Mutating a minibinder against a DUF4440 domain-containing protein

The target was a DUF4440 domain-containing protein from Bacillales.

Target sequence: MSNQEDLKAIGTLFARLNDAWNKGDGEAYGNCFTEDADYVTFLGQHLKGRKQIADVHQMLFNGPLKGSVLEYSSLSDLQPRFIAPDAAIVHAIGEVRLAEQAYDPNDRGSINTNVVVKQKGEWKLTAFHNCRIQPMPQGKR

Starting binder sequence: SSSRAEELIIRIYEALAFLMVAMKDSDDENIKRKLKRFKRKLDRMYERFAEDPDGVSLEEVEEYEEELRRIAREQ

Predicted starting complex, target first:
Amino acid sequence: MSNQEDLKAIGTLFARLNDAWNKGDGEAYGNCFTEDADYVTFLGQHLKGRKQIADVHQMLFNGPLKGSVLEYSSLSDLQPRFIAPDAAIVHAIGEVRLAEQAYDPNDRGSINTNVVVKQKGEWKLTAFHNCRIQPMPQGKR
Amino acid sequence: SSSRAEELIIRIYEALAFLMVAMKDSDDENIKRKLKRFKRKLDRMYERFAEDPDGVSLEEVEEYEEELRRIAREQ
């Protein structure tokens, strides 16, 4: 029952996360996370806390990710799995496309495992673990 | 290929960003200055890459990764 409003709120949270990326706004991106969140990038860097998440992403948005677009393939149909009334696991599949390079966008797909928590009536990410979806080996399987 | 070089460039920027954020509150002004200098060099290389991805080899990018590792180890 309470899960219906929570499902909607979690969907909104991920839409905010996506929008912050697409605006290149590191502070807005970090604000989707709890103050003590853990964030693992697709290259295995472990960022600790909202401030590191925000600051690292702002530097990337000012450099190699400037103008990039993050597109989650299933924002309207996330399937959160509630592990407690105020905690859920969410898997999201997304793609980052770079703005200004001759680049193969098929190398930007990722799946991330997220833990989201409800604190003081608001859902936020408290764990984010990204994994790049890798193409099949060239030539042979 | 340019795909592998770009992935490594992003990795270098990610590591640099982590180090610069980690050192933000440090009293070690020497490391902060080295990281800022490194960032300027990295930015110039990335501008070349953005203009012509085939004009920057993976080996050239690897030299930047090695330099950042040296700076990080001097801690």
């Amino acid at each position: 029952m309470s899960n219906q409003e929570d499902l909607k709120a979690i969907g909104t949270l991920f839409a905010r996360l996506n929008d912050a990326w697409n605006k290149g706004d590191g502070e807005a991106y970090g604000n989707c996370f709890t103050e003590d969140a853990d964030y693992v990038t697709f290259l295995g860097q472990h960022l600790k806390g909202r401030k590191q998440i925000a600051d690292v992403h702002q530097m990337l948005f000012n450099g190699p990710l400037k103008g990039s677009v993050l597109e989650y393939s299933s924002l309207s149909d996330l399937q959160p799995r509630f592990i407690a009334p105020d905690a859920a696991i969410v898997h999201a599949i997304g793609e980052v496309r770079l703005a200004e390079q001759a680049y193969d966008p098929n190398d930007r797909g990722s799946i991330n495992t997220n833990v989201v928590v409800k604190q003081k009536g608001e859902w936020k990410l408290t764990a984010f673990h990204n994994c790049r979806i890798q193409p099949m080996p060239q030539g042979k399987r | 290929s340019s795909s592998r070089a770009e992935e490594l460039i992003i990795r270098i920027y990610e590591a640099l960003a982590f180090l610069m954020v980690a050192m933000k509150d440090s009293d070690d002004e020497n490391i902060k200055r080295k990281l800022k200098r490194f960032k300027r060099k990295l930015d110039r290389m990335y501008e070349r890459f953005a203009e012509d991805p085939d004009g920057v080899s993976l080996e050239e990018v690897e030299e930047y990764e090695e330099e950042l590792r040296r700076i990080a180890r001097e801690q």

All structures and outcomes here were predicted by computation, and none was measured in the laboratory.

The first mutant carried Lys41Arg, at a site in the binder's second helix with no lasting target contact. When it was modeled, the complex was essentially unaffected. Arginine found no partner either, and although binder Met20 lost its contact with target Met59, the exchange of similar charges apparently mattered little. The starting design remained the parent, the sequence on which the next mutant was built.

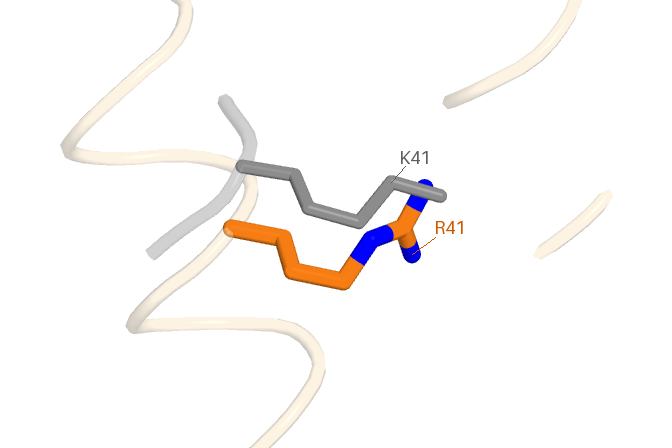
Lys41Arg is shown with the old side chain gray and the new one orange; target residues, blue in close-ups, are too distant to appear here. Throughout, dashed lines are the polar contacts of just the one model drawn; only those that persist from model to model count as bonds in the text.

Glu7Tyr+Ala17Trp+Phe18Asp changed the binder's first helix, where Glu7 formed a salt bridge with target Arg132, Ala17 lay against target Val56 and Met59, and Phe18 met target Gln45. Under this variant, interaction was predicted to be strongly disfavored. No reliable binding pose emerged. Lost charge pairing, crowding and the loss of an aromatic ring were all plausible causes.

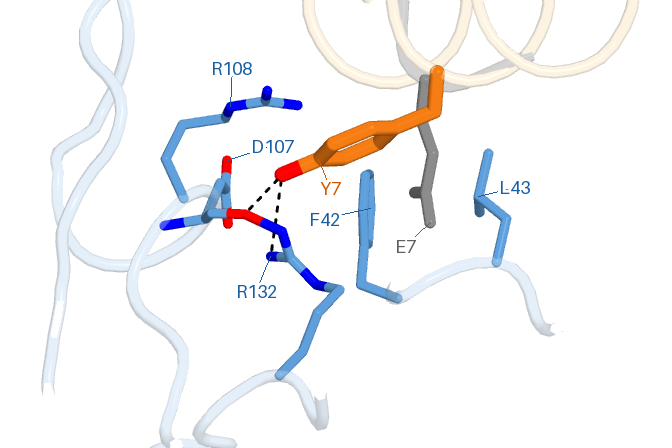
Glu7Tyr is shown with target Phe42, Leu43, Asp107, Arg108 and Arg132.

In Ser2Met+Tyr13Val+Ala17Leu, the original serine grazed target Ala102, the tyrosine rested on target Pro64, and the alanine faced target Val56 and Met59. The combination seemed to diminish predicted affinity greatly. The binder could not be placed with confidence, perhaps because valine covered the proline poorly or leucine needed too much room.

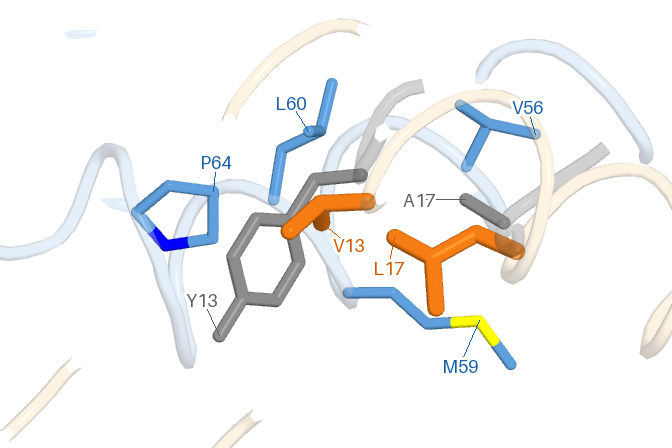
Ala17Leu and Tyr13Val are shown with target Val56, Met59, Leu60 and Pro64.

Ala15Leu enlarged a first-helix residue that only brushed target Gln45. Predicted affinity was severely compromised, and no dependable pose was found. The alanine had probably occupied a space too narrow for leucine, so a light contact did not imply room to grow.

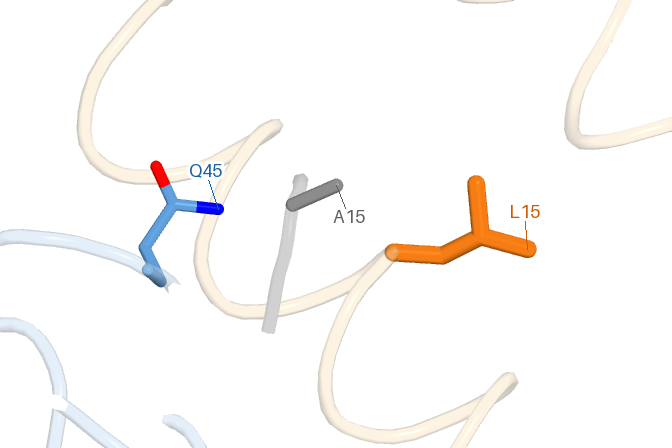
Ala15Leu, laid onto the parent's pose, is shown beside target Gln45.

Ala17Pro replaced the binder alanine lying against target Val56 and Met59. It left the modeled hold looser than the parent's, with no trustworthy pose. Proline lacks the backbone hydrogen needed for helical hydrogen bonding and likely distorted the first helix.

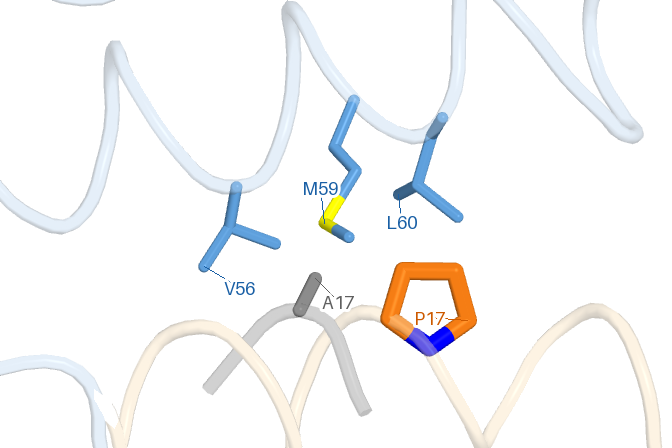
Ala17Pro is shown with target Val56, Met59 and Leu60.

Ser3Met altered a residue near the binder's amino terminus that skimmed target Asp107. With it, the binder was expected to bind about as tightly as before. Methionine made only glancing contact with target Asp104 and Asp107, acidic neighbors that presumably offered little to a hydrophobic side chain. The starting design was still the parent.

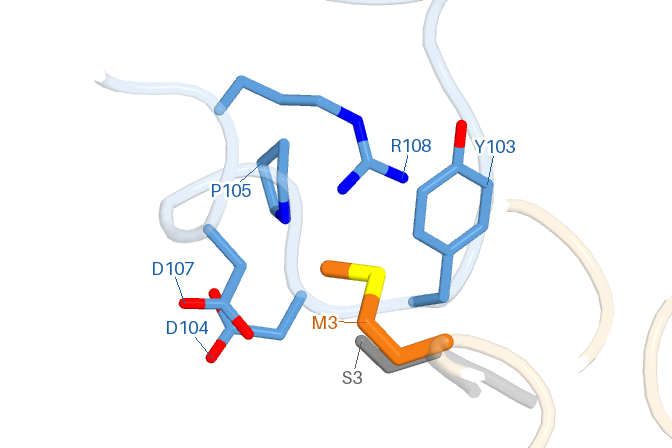
Ser3Met is shown with target Tyr103, Asp104, Pro105, Asp107 and Arg108.

Arg11Gln replaced a first-helix arginine that leaned on target Leu43. When it was modeled, the complex was stabilized, and this mutant became the parent. Glutamine touched both Phe42 and Leu43 of the target, while binder Glu7 gained a salt bridge to target Arg108. A shorter, neutral side chain probably suited this hydrophobic loop better than a positive charge.

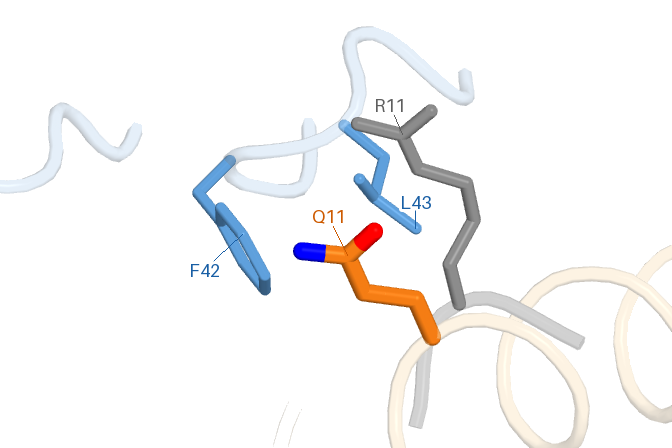
Arg11Gln is shown with target Phe42 and Leu43.

Glu7Asp shortened the binder side chain that now bridged target Arg108 and Arg132. Interaction was predicted to be disfavored. Aspartate kept both bridges, and binder Glu6 and Phe18 gained contacts with target Arg108 and Gln52, respectively. However, binder Ile10, Glu14 and Phe18 lost their respective contacts with target Leu98, Leu43 and Leu47. The helix may have shifted to keep the charges paired, at the expense of hydrophobic packing.

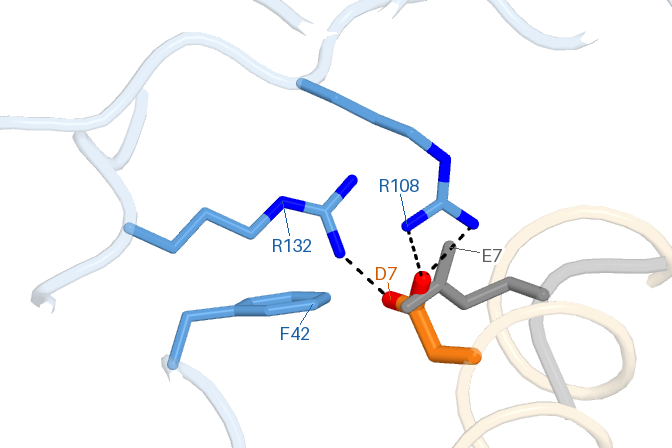
Glu7Asp is shown with target Phe42, Arg108 and Arg132.

Val21Trp put a large ring where the binder's valine nestled against Gln52, Asp55 and Val56 of a target helix. It seemed to diminish predicted affinity sharply. Tryptophan still met Gln52 and hydrogen-bonded to Asp55, but lost Val56. Binder Glu7, Phe18 and Met20 also parted from target Arg108, Leu47 and Met59, respectively, suggesting that the ring pried the surfaces apart.

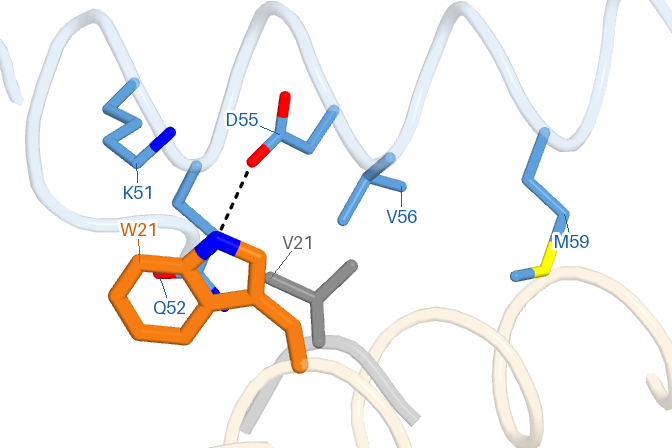
Val21Trp is shown with target Lys51, Gln52, Asp55, Val56 and Met59.

Glu14Gln neutralized a residue midway along the first helix that touched target Phe42, Leu43 and Leu60 and shared a backbone hydrogen bond with target Gln45. Predicted affinity was improved, and the mutation joined Arg11Gln in the parent. Glutamine retained those contacts and added target Thr41. Burying an amide among hydrophobic groups likely cost less than stripping water from a charged carboxylate.

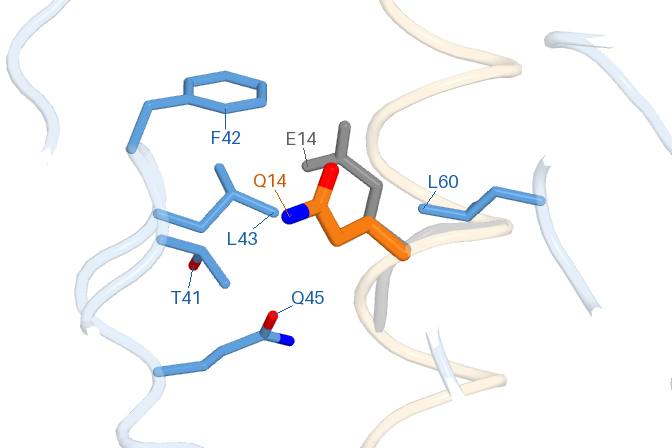
Glu14Gln is shown with target Thr41, Phe42, Leu43, Gln45 and Leu60.

Tyr13Leu+Phe18Tyr+Tyr46Met changed three binder aromatics. Tyr13 and the second helix's Tyr46 both lay on target Pro64, while Phe18 met target Gln45 and Leu47. The modeled hold became far looser, and no reliable pose was obtained. Aromatic rings pack well against proline, so losing both may have hurt, though the new hydroxyl at position 18 could also have contributed.

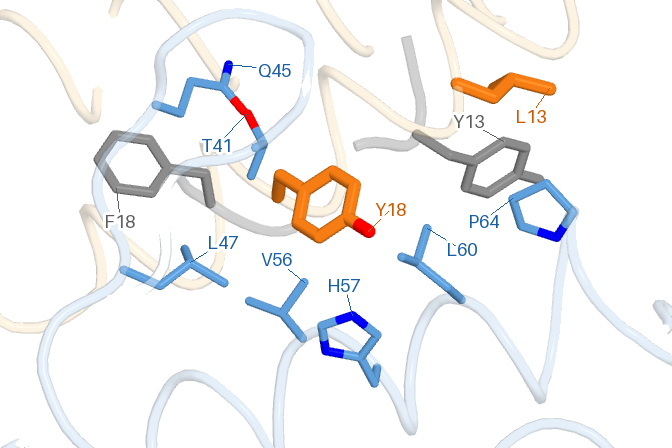
Phe18Tyr and Tyr13Leu are shown with target residues including Gln45, Leu47 and Pro64.

Glu7Trp removed the binder carboxylate that paired with target Arg108 and Arg132 but also sat near the like-charged target Asp107. The mutant was expected to bind less tightly. Tryptophan settled against target Leu98, but neither this contact nor any relief of repulsion appeared to repay the lost salt bridges.

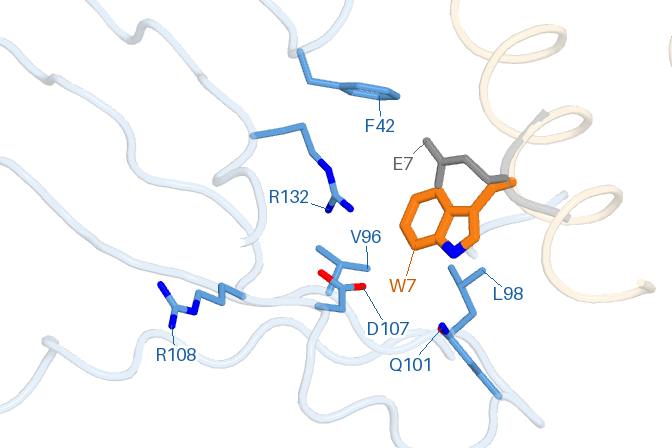
Glu7Trp is shown with target residues including Leu98, Asp107, Arg108 and Arg132.

Val21Trp was then made in the parent containing Gln14, where the valine still touched target Gln52, Asp55 and Val56. The modeled complex was greatly destabilized. Tryptophan contacted target Lys51, Gln52 and Asp55 but not Val56, and binder Gln14 and Met20 lost target Thr41 and Met59, respectively. Excess bulk was again the likely problem.

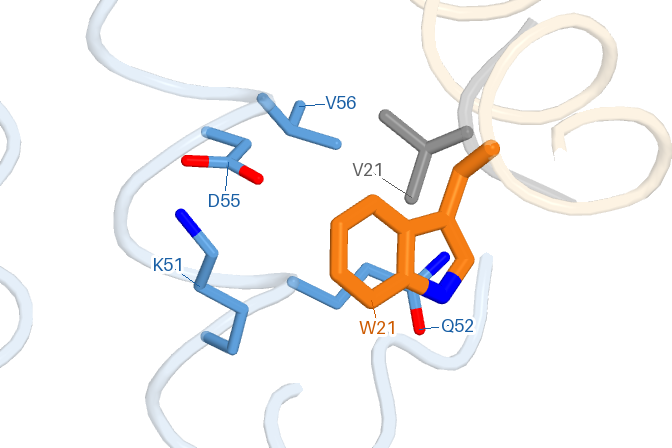
Val21Trp is shown with target Lys51, Gln52, Asp55 and Val56.

Ala15Ser added a hydroxyl to the binder alanine that lightly touched target Leu43 and Gln45. Interaction was predicted to be favored, and the mutation was carried forward. Serine hydrogen-bonded to target Gln45, although binder Gln14 lost its backbone bond to that residue. Unlike leucine, serine was apparently small enough to fit while offering a polar partner.

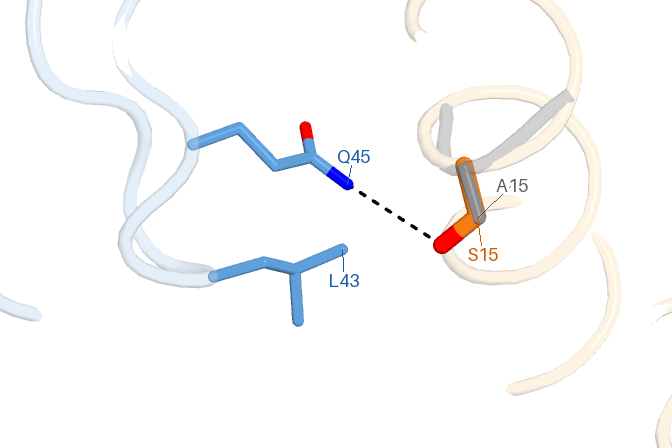
Ala15Ser is shown with target Leu43 and Gln45.

In Tyr13Ser+Gln14Asn+Val21Leu, the original tyrosine covered target Pro64, the glutamine reached target Thr41, Leu43 and Leu60, and the valine met target Gln52, Asp55 and Val56. The set seemed to diminish computed affinity drastically, leaving the binder's placement uncertain. Shortening two side chains while enlarging another probably spoiled the fit, but their effects could not be separated here.

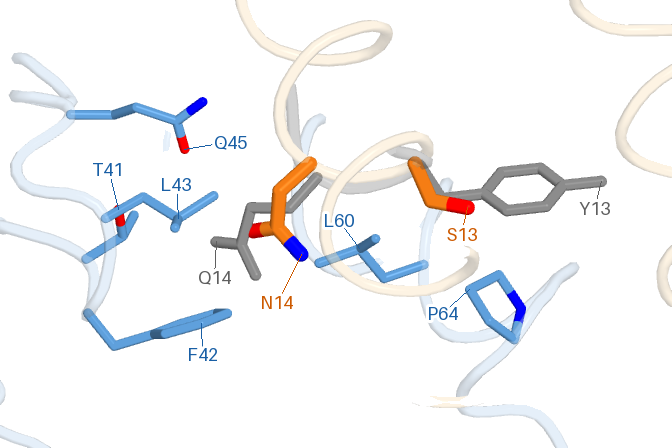
Gln14Asn and Tyr13Ser are shown with target residues including Thr41, Leu43, Leu60 and Pro64.

Glu7Asp was repeated in the parent containing Ser15, whose glutamate still paired with target Arg108 and Arg132. Predicted affinity was compromised. Both bridges survived, so the contacts did not explain the decline; the shorter side chain may have formed them with poorer geometry.

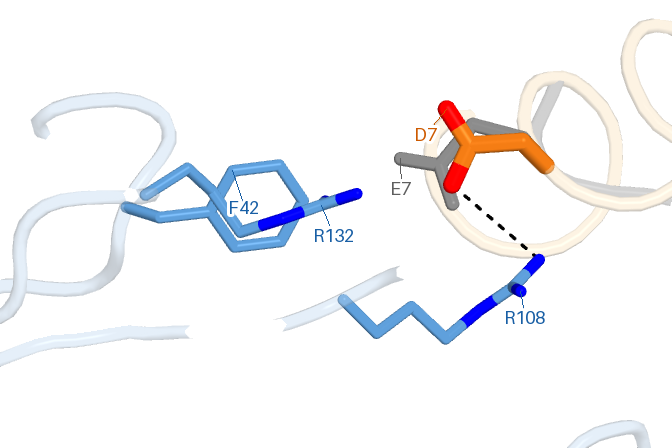
Glu7Asp is shown beside target Phe42, Arg108 and Arg132.

Val21Leu, now alone, added one carbon to the binder residue seated against target Gln52, Asp55 and Val56. It left the predicted hold much looser. Leucine retained only the Gln52 contact. Together with the tryptophan mutants, this suggested a site closely matched to valine's compact shape.

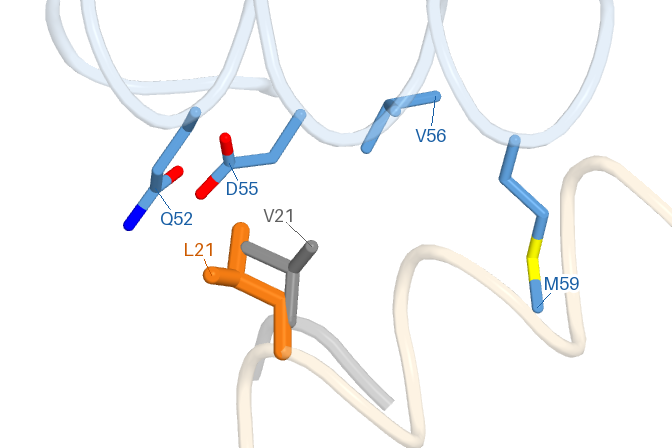
Val21Leu is shown with target Gln52, Asp55, Val56 and Met59.

Ala22Thr+Asp28Asn+Met45Leu changed residues in the binder's first helix, the following loop and the second helix, none in steady contact with the target. The mutant was expected to bind more tightly and became the parent. Thr22 just reached target Gln52, and the other two still had no partner. Binder Ile10, Gln14 and Ala17 even lost contacts with target Leu65, Leu60 and Val56, respectively. The contacts did not account for the gain, and no single mutation could be credited.

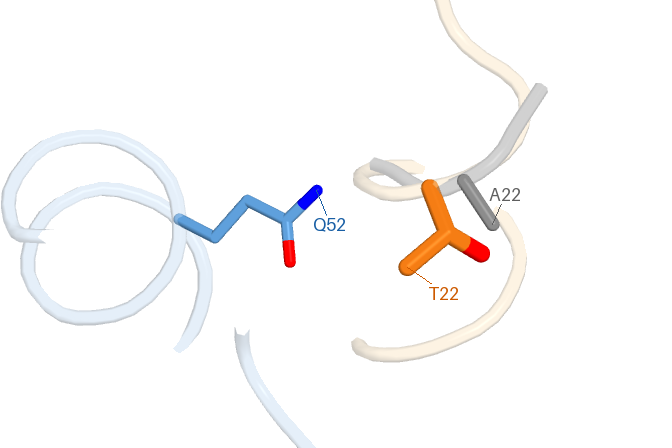
Ala22Thr is shown with target Gln52.

Ser1Asn+Phe18Lys+Asp54Trp altered two binder loop residues without target partners, along with the phenylalanine lying against target Gln45 and Leu47. When it was modeled, the complex was strongly destabilized. Lys18 touched target Leu47 and Gln52 and hydrogen-bonded to the backbone of target His46, while Asn1 and Trp54 stayed unengaged. Binder Gln14 gained contacts with target Thr41 and Leu60, but binder Glu7, Ile10 and Gln11 lost target Arg108, Leu98 and Phe42, respectively. Replacing the ring with a charge was the likeliest cause, although it was not tested alone.

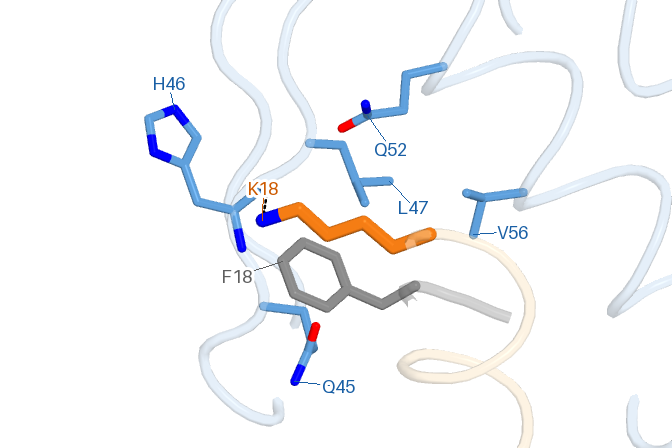
Phe18Lys is shown with target Gln45, His46, Leu47, Gln52 and Val56.

The best design overall carried Arg11Gln+Glu14Gln+Ala15Ser+Ala22Thr+Asp28Asn+Met45Leu. It was predicted to be far better than the starting binder, and its interface was modeled with confidence.

Final binder sequence: SSSRAEELIIQIYQSLAFLMVTMKDSDNENIKRKLKRFKRKLDRLYERFAEDPDGVSLEEVEEYEEELRRIAREQ

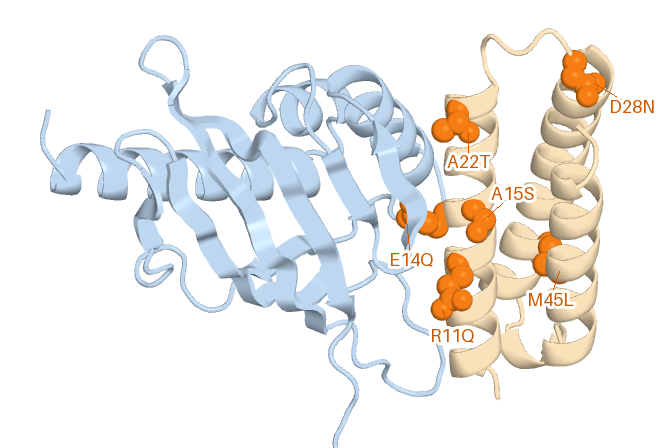
The whole final complex is shown with the target pale blue, the binder pale orange and the side chains that differ from the start as orange spheres.

The predictions favored a binder whose first helix carried most of the interface. They preferred glutamate at position 7, reaching target Arg108 and Arg132, and neutral glutamines at 11 and 14 beside the target's Phe42 and Leu43 loop. Serine suited position 15, next to target Gln45, and valine suited position 21, against target Gln52, Asp55 and Val56. With less certainty, because the evidence came mostly from combined mutations, they favored a small Ala17 against target Met59, a hydrophobic Phe18 against target Gln45 and Leu47, and aromatic rings at 13 and 46 on target Pro64.

The predictions argued against bulkier side chains at binder positions 15 and 21, proline at 17, and shortening or removing the acid at 7. At the interface, they rewarded modest changes that removed a charge beside hydrophobic groups or added a hydrogen bond with little extra bulk.